Sequence changes in a nanobody against Paenibacillus acyl carrier protein

Target, acyl carrier protein from Paenibacillus: MNKVEFINEFEENVVFVEVGSLNVESILADIEEWDSMATVATIALIDEHFDITLKAEKLTSCLTLGDIIALIQHKLEG

Starting nanobody (numbered sequentially, not by an antibody scheme): QVQLVESGGGLVQAGGSLRLSCAASGRTLRYRIIGWFRQAPGKEREFVAAINGLLRETYYADSVKGRFTISRDNAKNTVYLQMNSLKPEDTAVYYCAAQRGYRGDPYDPSEYAYWGQGTQVTVSS

Modelled complex:
Amino acid sequence: MNKVEFINEFEENVVFVEVGSLNVESILADIEEWDSMATVATIALIDEHFDITLKAEKLTSCLTLGDIIALIQHKLEG
Amino acid sequence: QVQLVESGGGLVQAGGSLRLSCAASGRTLRYRIIGWFRQAPGKEREFVAAINGLLRETYYADSVKGRFTISRDNAKNTVYLQMNSLKPEDTAVYYCAAQRGYRGDPYDPSEYAYWGQGTQVTVSS
């Protein structure tokens, strides 16, 4: 799974925004559906696709979508 | 669109077991709440069990807790209901249903957008 594919899955299935509307500069706090439930959903999404078990603290300390991408960059294709 | 097909129903003696399957075609079940509901003749459709695979949560009606187990296989896009220690009161048509996402109330049938055709489970005394 590449970066664009991950962002599309996050948009469509975690935070329910239009595909293509977010990027690495997007501020998580500005996303209406970004809350504790979305954090758990993101951990589950990452585990399913990359076999990485993130602690919630890692995600709650992220400010941008790019910060989340950085946590999984070593598993992304291309 | 999600199309759901239940299988695994049948006739079984009280105390026995059955495993129901809910196979989906079209869209993946991975990001959805999937539930099992049942309806006996002359009764309202009632909640049995649900799984939220994305949030890793399962939910059970009190009448089936400890006897029924819901699980999923994402590779097969299939959800299972393992039914143990079956009772005549479990006799019903069992329906698989899917919500559009992961945030709805798992107990509320009105939150489920897609429904299967149903499979008959009959438990003889």

All structures here are computed, and the effect of each swap is inferred from a model's assessment of the interface rather than measured.

1. Y31F/R56G is expected to enhance affinity greatly over the starting design. In CDR1, Tyr31 hydrogen-bonds to target Glu9 and His49 and rests against target Asn13 and Leu45. Phe31 gives up the hydrogen bonds, keeps the other contacts and adds target Ala41 and Ala44, suggesting that this nonpolar helical surface suits a ring without a hydroxyl. In CDR2, Arg56 only grazes target Asp47, and Gly56 makes no lasting contact. Neither swap is tested alone, and both enter the baseline.

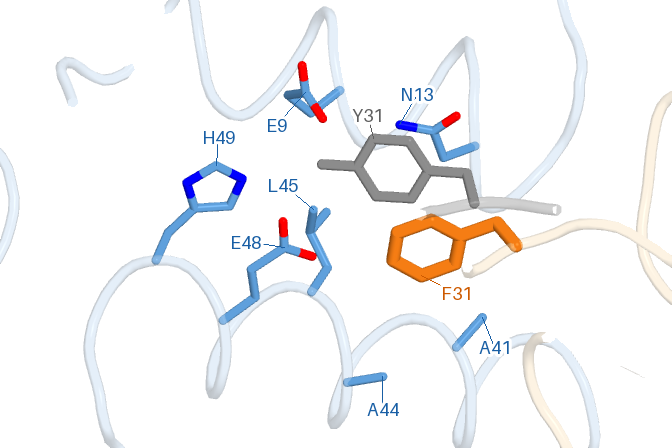
Y31F, with the old side chain in gray, the new one in orange and target residues, including Glu9, Asn13, Ala41, Ala44, Leu45 and His49, in blue. Each close-up shows one of several predicted models, with close polar atoms joined by dashes; only those that persist from model to model count as bonds in the text.

2. R32G/Y107R is predicted to bind much worse than the baseline. Gly32 in CDR1 loses the hydrogen bond from Arg32 to target Asn13, while CDR3 position 107 has no persistent contact as either residue. Glycine may loosen the loop, or Tyr107 may support the nanobody's own structure, but the contacts cannot settle this. The baseline is unchanged.

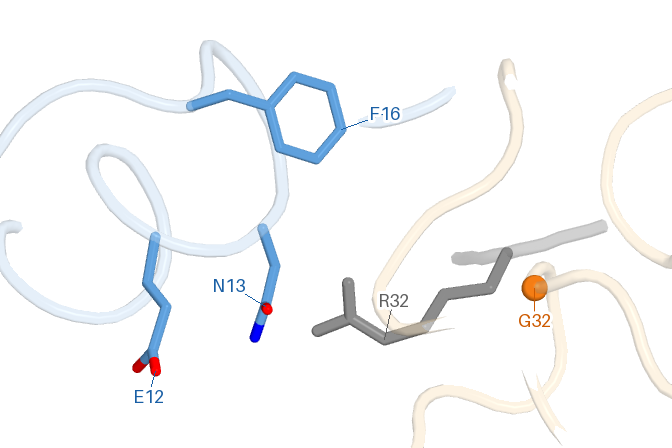
R32G near target Glu12, Asn13 and Phe16.

3. R30L/Y102L is far less likely to bind, by the model, which cannot place it reliably on the target. In the baseline, CDR1 Arg30 lies against target Ala44 and forms a salt bridge with target Glu48. CDR3 Tyr102 hydrogen-bonds to the backbone of target Val14 and nestles against target Phe16, Met37 and Ala41. Leucine offers neither the charge nor the hydroxyl-bearing ring, so either loss could matter. Both swaps are dropped.

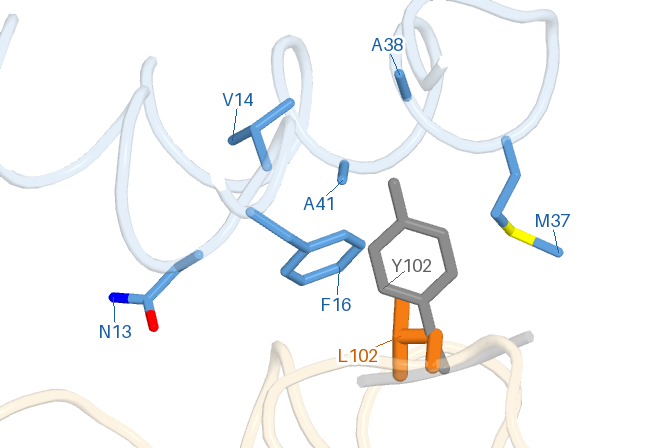
Y102L among target Val14, Phe16, Met37 and Ala41.

4. G101H/Y102L is predicted to be strongly deleterious, and its binding mode is uncertain. The binder again loses Tyr102, while a bulky histidine replaces Gly101, which only brushes target Phe16. Crowding or a changed CDR3 backbone may add to the loss of the tyrosine. The baseline stays.

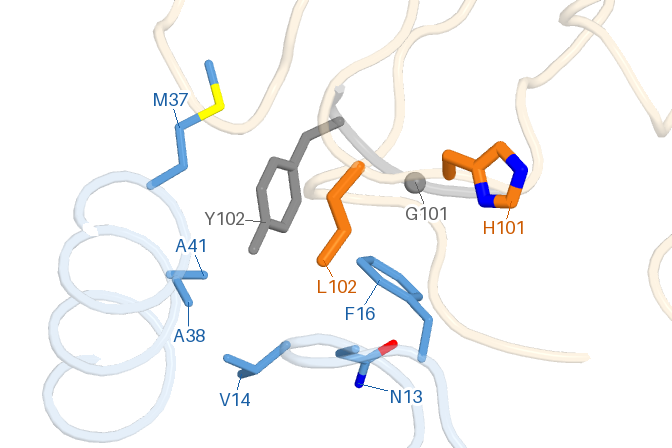
Y102L and G101H, laid onto the earlier design's pose, near target Val14, Phe16, Met37 and Ala41.

5. With R30K/R103Q, predicted affinity is lower. The binder's Lys30 keeps the salt bridge to target Glu48 but touches target Asn13 instead of Ala44. In CDR3, Arg103 forms salt bridges with target Glu33 and Asp35, hydrogen-bonds to the Glu33 backbone and leans on target Met37. Gln103 manages only a hydrogen bond to Asp35. Losing a positive charge beside these acidic loop residues is a plausible cause, though Lys30 may contribute. Neither swap is kept.

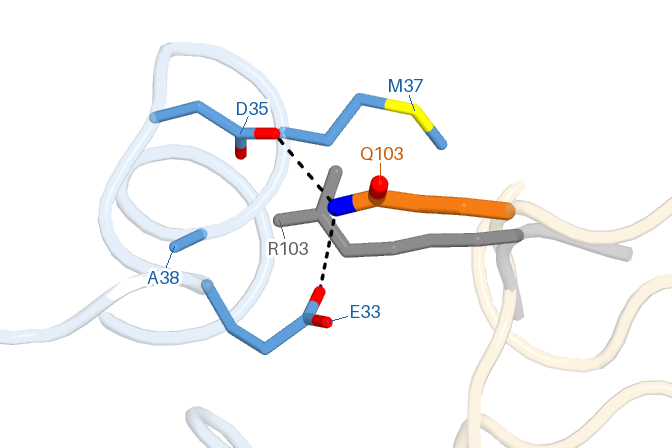
R103Q beside target Glu33, Asp35 and Met37.

6. R27Y/F31V is expected to reduce affinity sharply, and the model finds no dependable arrangement for the complex. In CDR1, tyrosine cannot replace the salt bridge from Arg27 to target Glu12, and valine is probably too short to cover the helical surface under Phe31. The candidate is set aside.

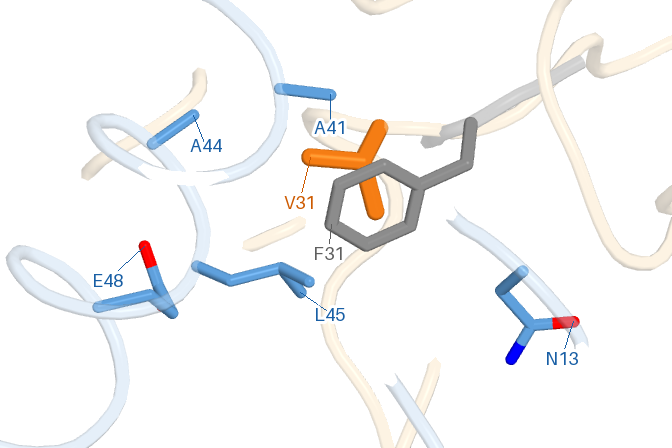
F31V facing target Asn13, Ala41, Ala44 and Leu45.

7. L54Y/Y102A is predicted to bind much worse, with no trustworthy placement on the target. In the baseline, CDR2 Leu54 sits against target Val40 and Ala41, where a tyrosine may be too large. The binder's Ala102 lacks both the ring and the hydroxyl of Tyr102, which could be enough to explain the result. The baseline holds.

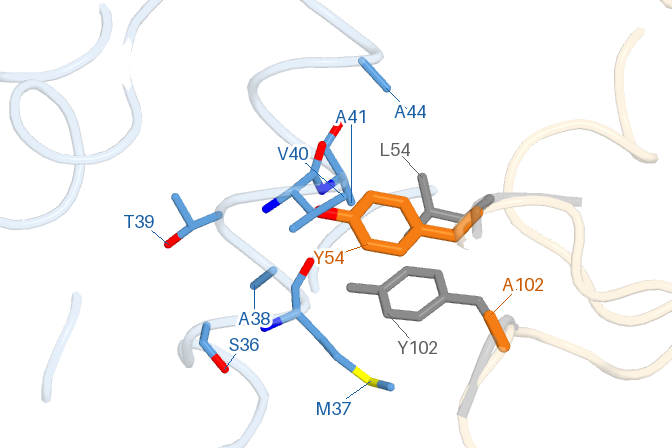
L54Y and Y102A, laid onto the earlier design's pose, near target Met37, Val40, Ala41 and Ala44.

8. By the model, R30L/L55G is far less likely to bind, and its orientation is unresolved. The binder's Leu30 cannot pair with target Glu48 as Arg30 does. Leu55 has only glancing contact with target Met37 and Val40, but glycine removes that nonpolar cover and may make CDR2 more flexible. Both swaps are discarded.

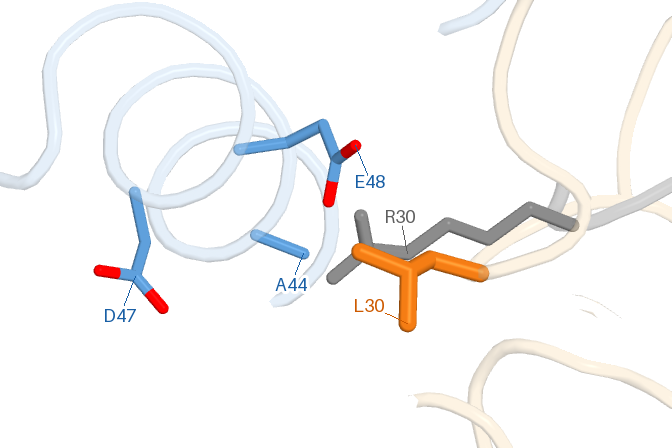
R30L beside target Ala44, Asp47 and Glu48.

9. Predicted affinity is much lower for L54S/Y102D, which the model cannot position with confidence. Both swaps put small polar side chains against a largely nonpolar surface. The binder's Ser54 offers little to target Val40 and Ala41, and its Asp102 would bring a negative charge toward Phe16 and Met37 on an already acidic target. The baseline is retained.

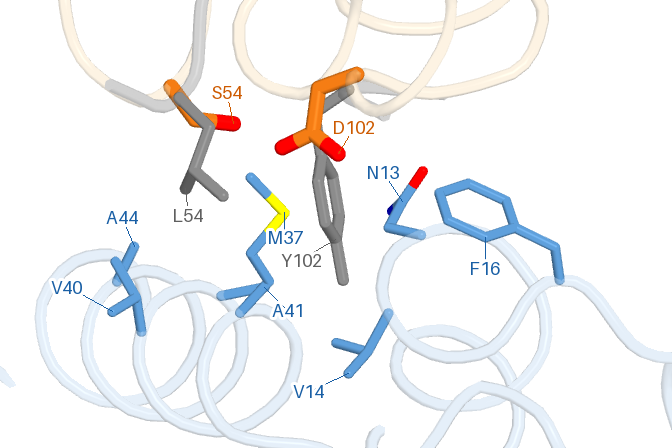
Y102D and L54S, laid onto the earlier design's pose, near target Phe16, Met37, Val40 and Ala41.

10. R30I/F31L is predicted to be deleterious. The binder's Ile30 still touches target Ala44 but loses the salt bridge to target Glu48. Its Leu31 keeps target Ala41 and Leu45 while losing Asn13 and Ala44. Nonpolar character alone seems insufficient for this part of CDR1, although the missing charge and the missing ring cannot be weighed separately. Neither swap carries forward.

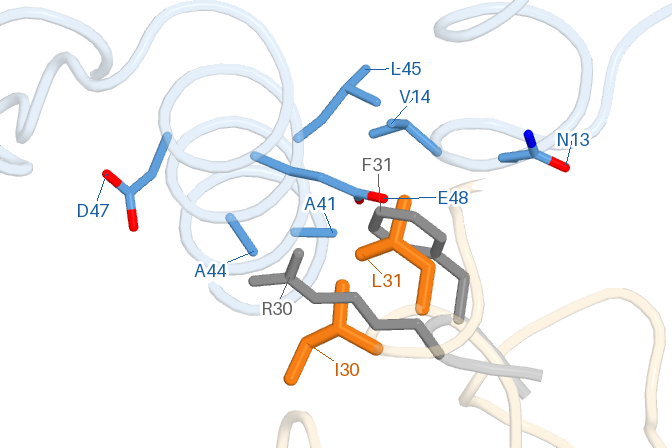
F31L and R30I against target Asn13, Ala41, Ala44, Leu45 and Glu48.

11. T28S/I34T is predicted to bind better. Both swaps are in CDR1. Thr28 has no lasting contact and Ser28 just skims target Glu48, while position 34 makes no consistent contact before or after. The contacts do not explain the gain, which may come from a change in how the loop is held. This candidate becomes the baseline.

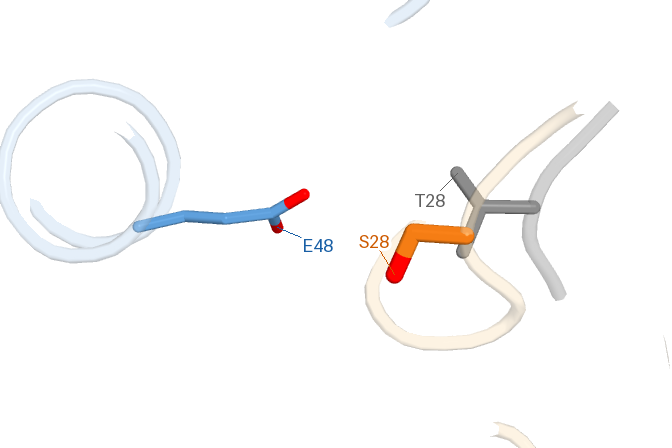
T28S near target Glu48.

12. R27H/F31K is expected to reduce affinity greatly relative to the new baseline, and its modelled placement is unreliable. The binder's His27 is shorter than arginine and mostly neutral, making it a poor partner for target Glu12. Its Lys31 would put a charge where Phe31 now meets target Asn13, Ala44 and Leu45. The swaps are not adopted.

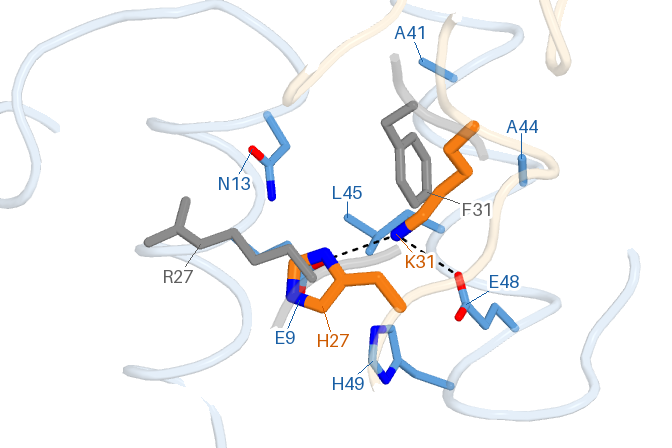
F31K and R27H, with target Glu9, Asn13, Ala44, Leu45 and Glu48.

13. The model rates S28V/Y102D as much less likely to bind and settles on no clear binding mode. The binder's Val28 replaces a serine at the fringe of the interface, near target Glu48. Asp102 again removes the tyrosine from the site around target Phe16 and Met37, which seems the larger disruption, though it is not isolated. The baseline stands.

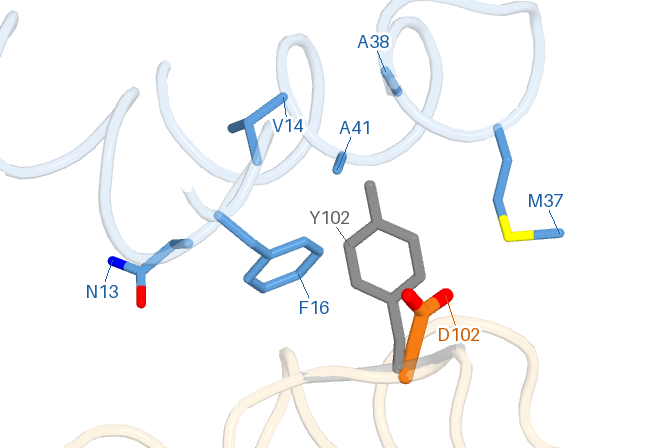
Y102D, laid onto the earlier design's pose, among target Val14, Phe16, Met37 and Ala41.

14. F31N/Y102R is predicted to be strongly deleterious, leaving the geometry of the complex in doubt. The binder trades the aromatic rings at both positions for polar side chains. Asparagine probably covers target Ala44 and Leu45 poorly, and arginine is an unlikely match for the nonpolar surface of target Phe16, Met37 and Ala41. Both swaps are dropped.

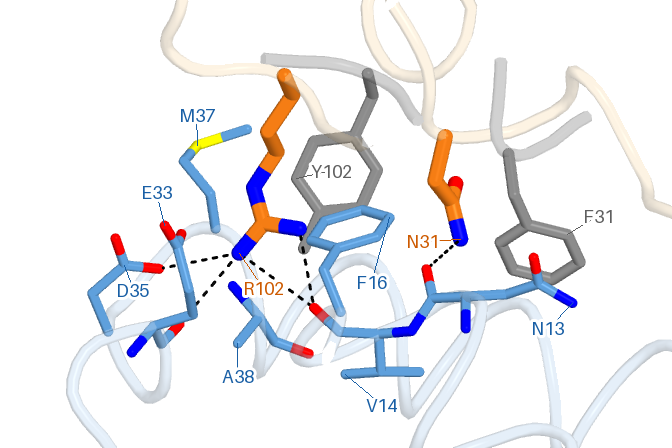
Y102R and F31N, with target Asn13, Val14, Phe16, Asp35 and Met37.

15. R32L/Q99M is expected to enhance affinity. The binder's Leu32 gives up the hydrogen bond from Arg32 to target Asn13, and CDR3 position 99 has no regular contact as either residue. Meanwhile, the binder's Arg27 exchanges its salt bridge with target Glu12 for contact along that residue, a hydrogen bond to its backbone and another to Asn13. The benefit may therefore be indirect. The Arg32 hydrogen bond appears dispensable, so its loss alone is unlikely to explain candidate 2. Both swaps join the baseline.

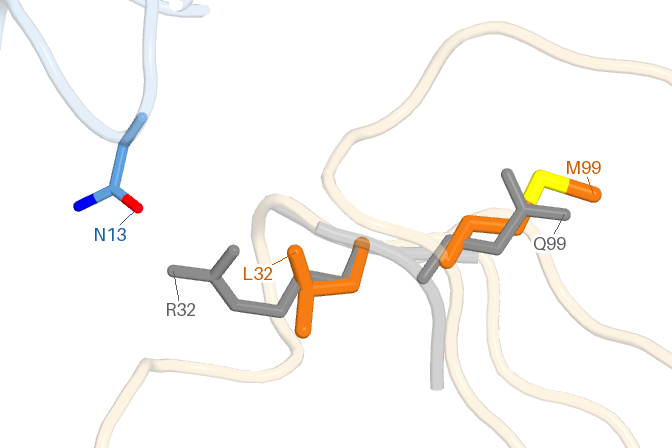
R32L and Q99M, with target Asn13.

16. For Y102R/R103V, predicted affinity is far lower than the updated baseline's. The binder's Arg102 keeps the hydrogen bond to the target Val14 backbone and the contacts with Phe16 and Met37, and it bridges to Asp35, but it loses Ala41. Val103 retains none of the contacts of Arg103. Although the binder's Leu55 gains target Met37, CDR1 loosens: Arg27 loses its hydrogen bond to target Asn13, Arg30 its current salt bridge with target Asp47, and Phe31 its contact with target Ala44. Moving the charge one position along does not appear to replace the original pair, and the baseline stays.

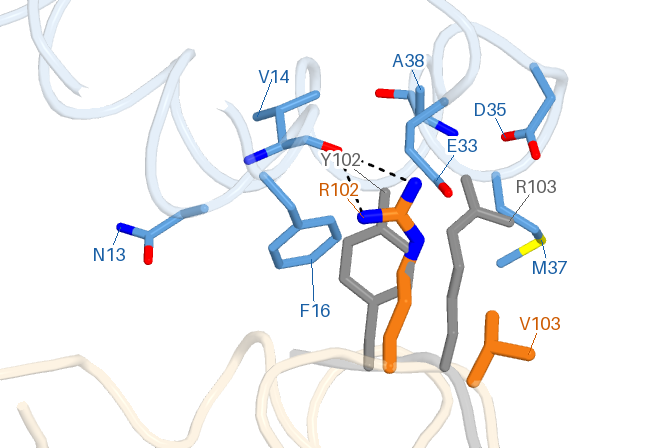
Y102R and R103V near target Val14, Phe16, Glu33, Asp35 and Met37.

17. G101V/R103F is predicted to bind much worse, and the model cannot seat it convincingly. The binder's Phe103 cannot form salt bridges with target Glu33 and Asp35. Its Val101 adds a branched side chain near target Phe16 and may restrict a backbone shape that glycine allows. The candidate is set aside.

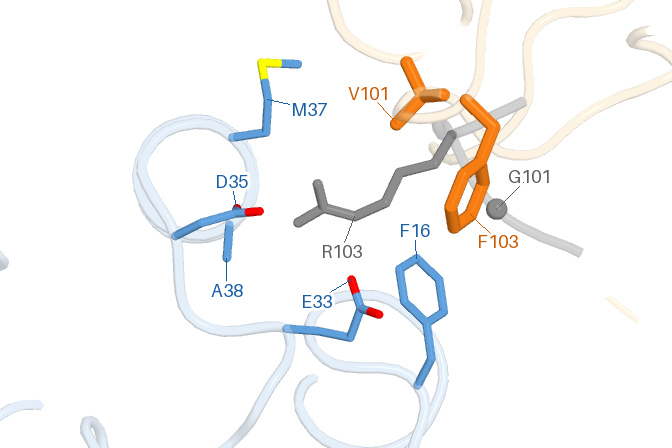
R103F and G101V near target Phe16, Glu33, Asp35 and Met37.

18. R30K/Y102R is far less likely to bind, by the model. The binder's Lys30 pairs with target Glu48 instead of Asp47 and leaves Ala44. Its Arg102 hydrogen-bonds to the backbone of target Asn13 and Val14 and touches Phe16, but loses Met37 and Ala41. The binder's Arg103 now lies against target Glu33, without its backbone hydrogen bond or its Met37 contact. New contacts from binder Phe31 to target Ala41 and binder Leu55 to target Met37 do not compensate. Backbone hydrogen bonding at position 102 seems insufficient without the ring, and neither swap is kept.

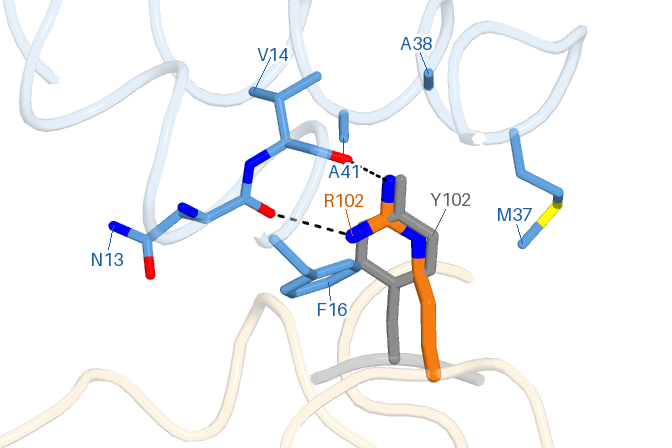
Y102R among target Asn13, Val14, Phe16, Met37 and Ala41.

19. R30T/Y102L is expected to reduce affinity substantially. The binder's Thr30 hydrogen-bonds to target Glu48 in place of the Asp47 salt bridge and Ala44 contact, and its Leu102 reaches only target Met37. Binder Phe31 gains target Ala41 and binder Arg103 gains contact along target Glu33, but binder Arg27 loses its hydrogen bond to the target Glu12 backbone. The shorter side chains seem unable to span either site, so the baseline is unchanged.

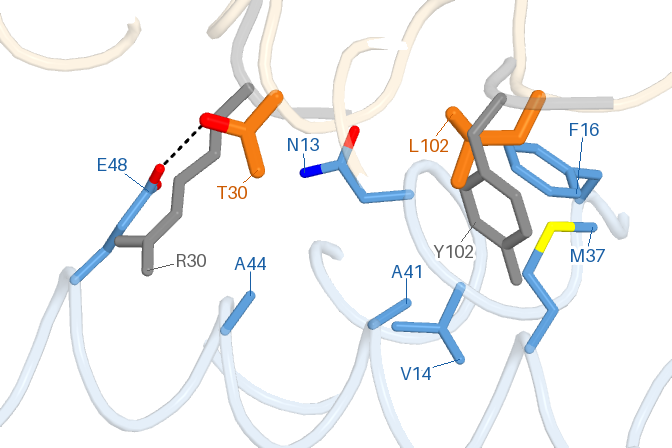
Y102L and R30T near target Val14, Phe16, Met37, Ala44 and Glu48.

Candidate 15 is the best design overall, carrying T28S/Y31F/R32L/I34T/R56G/Q99M. It is predicted to bind far better than the starting nanobody, with a confidently modelled interface.

Final sequence: QVQLVESGGGLVQAGGSLRLSCAASGRSLRFLITGWFRQAPGKEREFVAAINGLLGETYYADSVKGRFTISRDNAKNTVYLQMNSLKPEDTAVYYCAAMRGYRGDPYDPSEYAYWGQGTQVTVSS

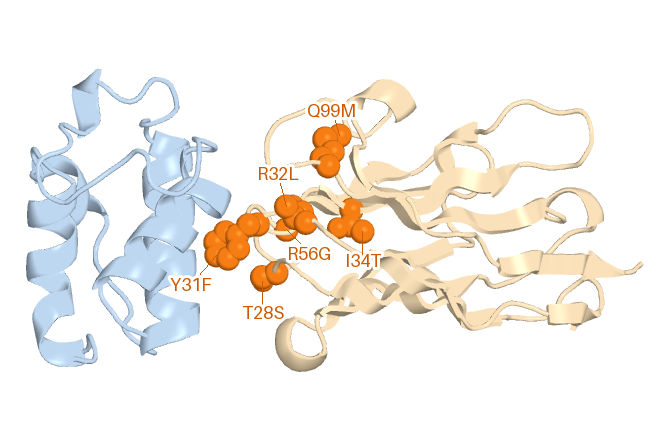
The final complex, with the target in pale blue, the binder in pale orange and side chains that differ from the start as orange spheres.

For this target, the predictions favor a binder that covers the nonpolar surface with aromatic rings and reaches the surrounding acidic residues with arginines. Binder position 31 favors phenylalanine against target Asn13, Ala44 and Leu45. Position 102 favors tyrosine, which combines contact with target Phe16, Met37 and Ala41 with a hydrogen bond to the Val14 backbone. Leu54 adds a compact nonpolar contact with target Val40 and Ala41. Around these, binder Arg27 engages target Glu12 and Asn13, Arg30 crosses target Ala44 to reach Asp47 or Glu48, and Arg103 pairs with target Glu33 and Asp35.

The predictions argue against aliphatic, small polar or charged replacements for either ring, against shortening or neutralizing those arginines, and against adding bulk at binder Gly101. Since every swap is made in a pair, these preferences are inferred from patterns rather than isolated effects. The predicted gains come from candidates that keep an aromatic ring at position 31 and leave the other key residues in place, while changing positions with little direct contact.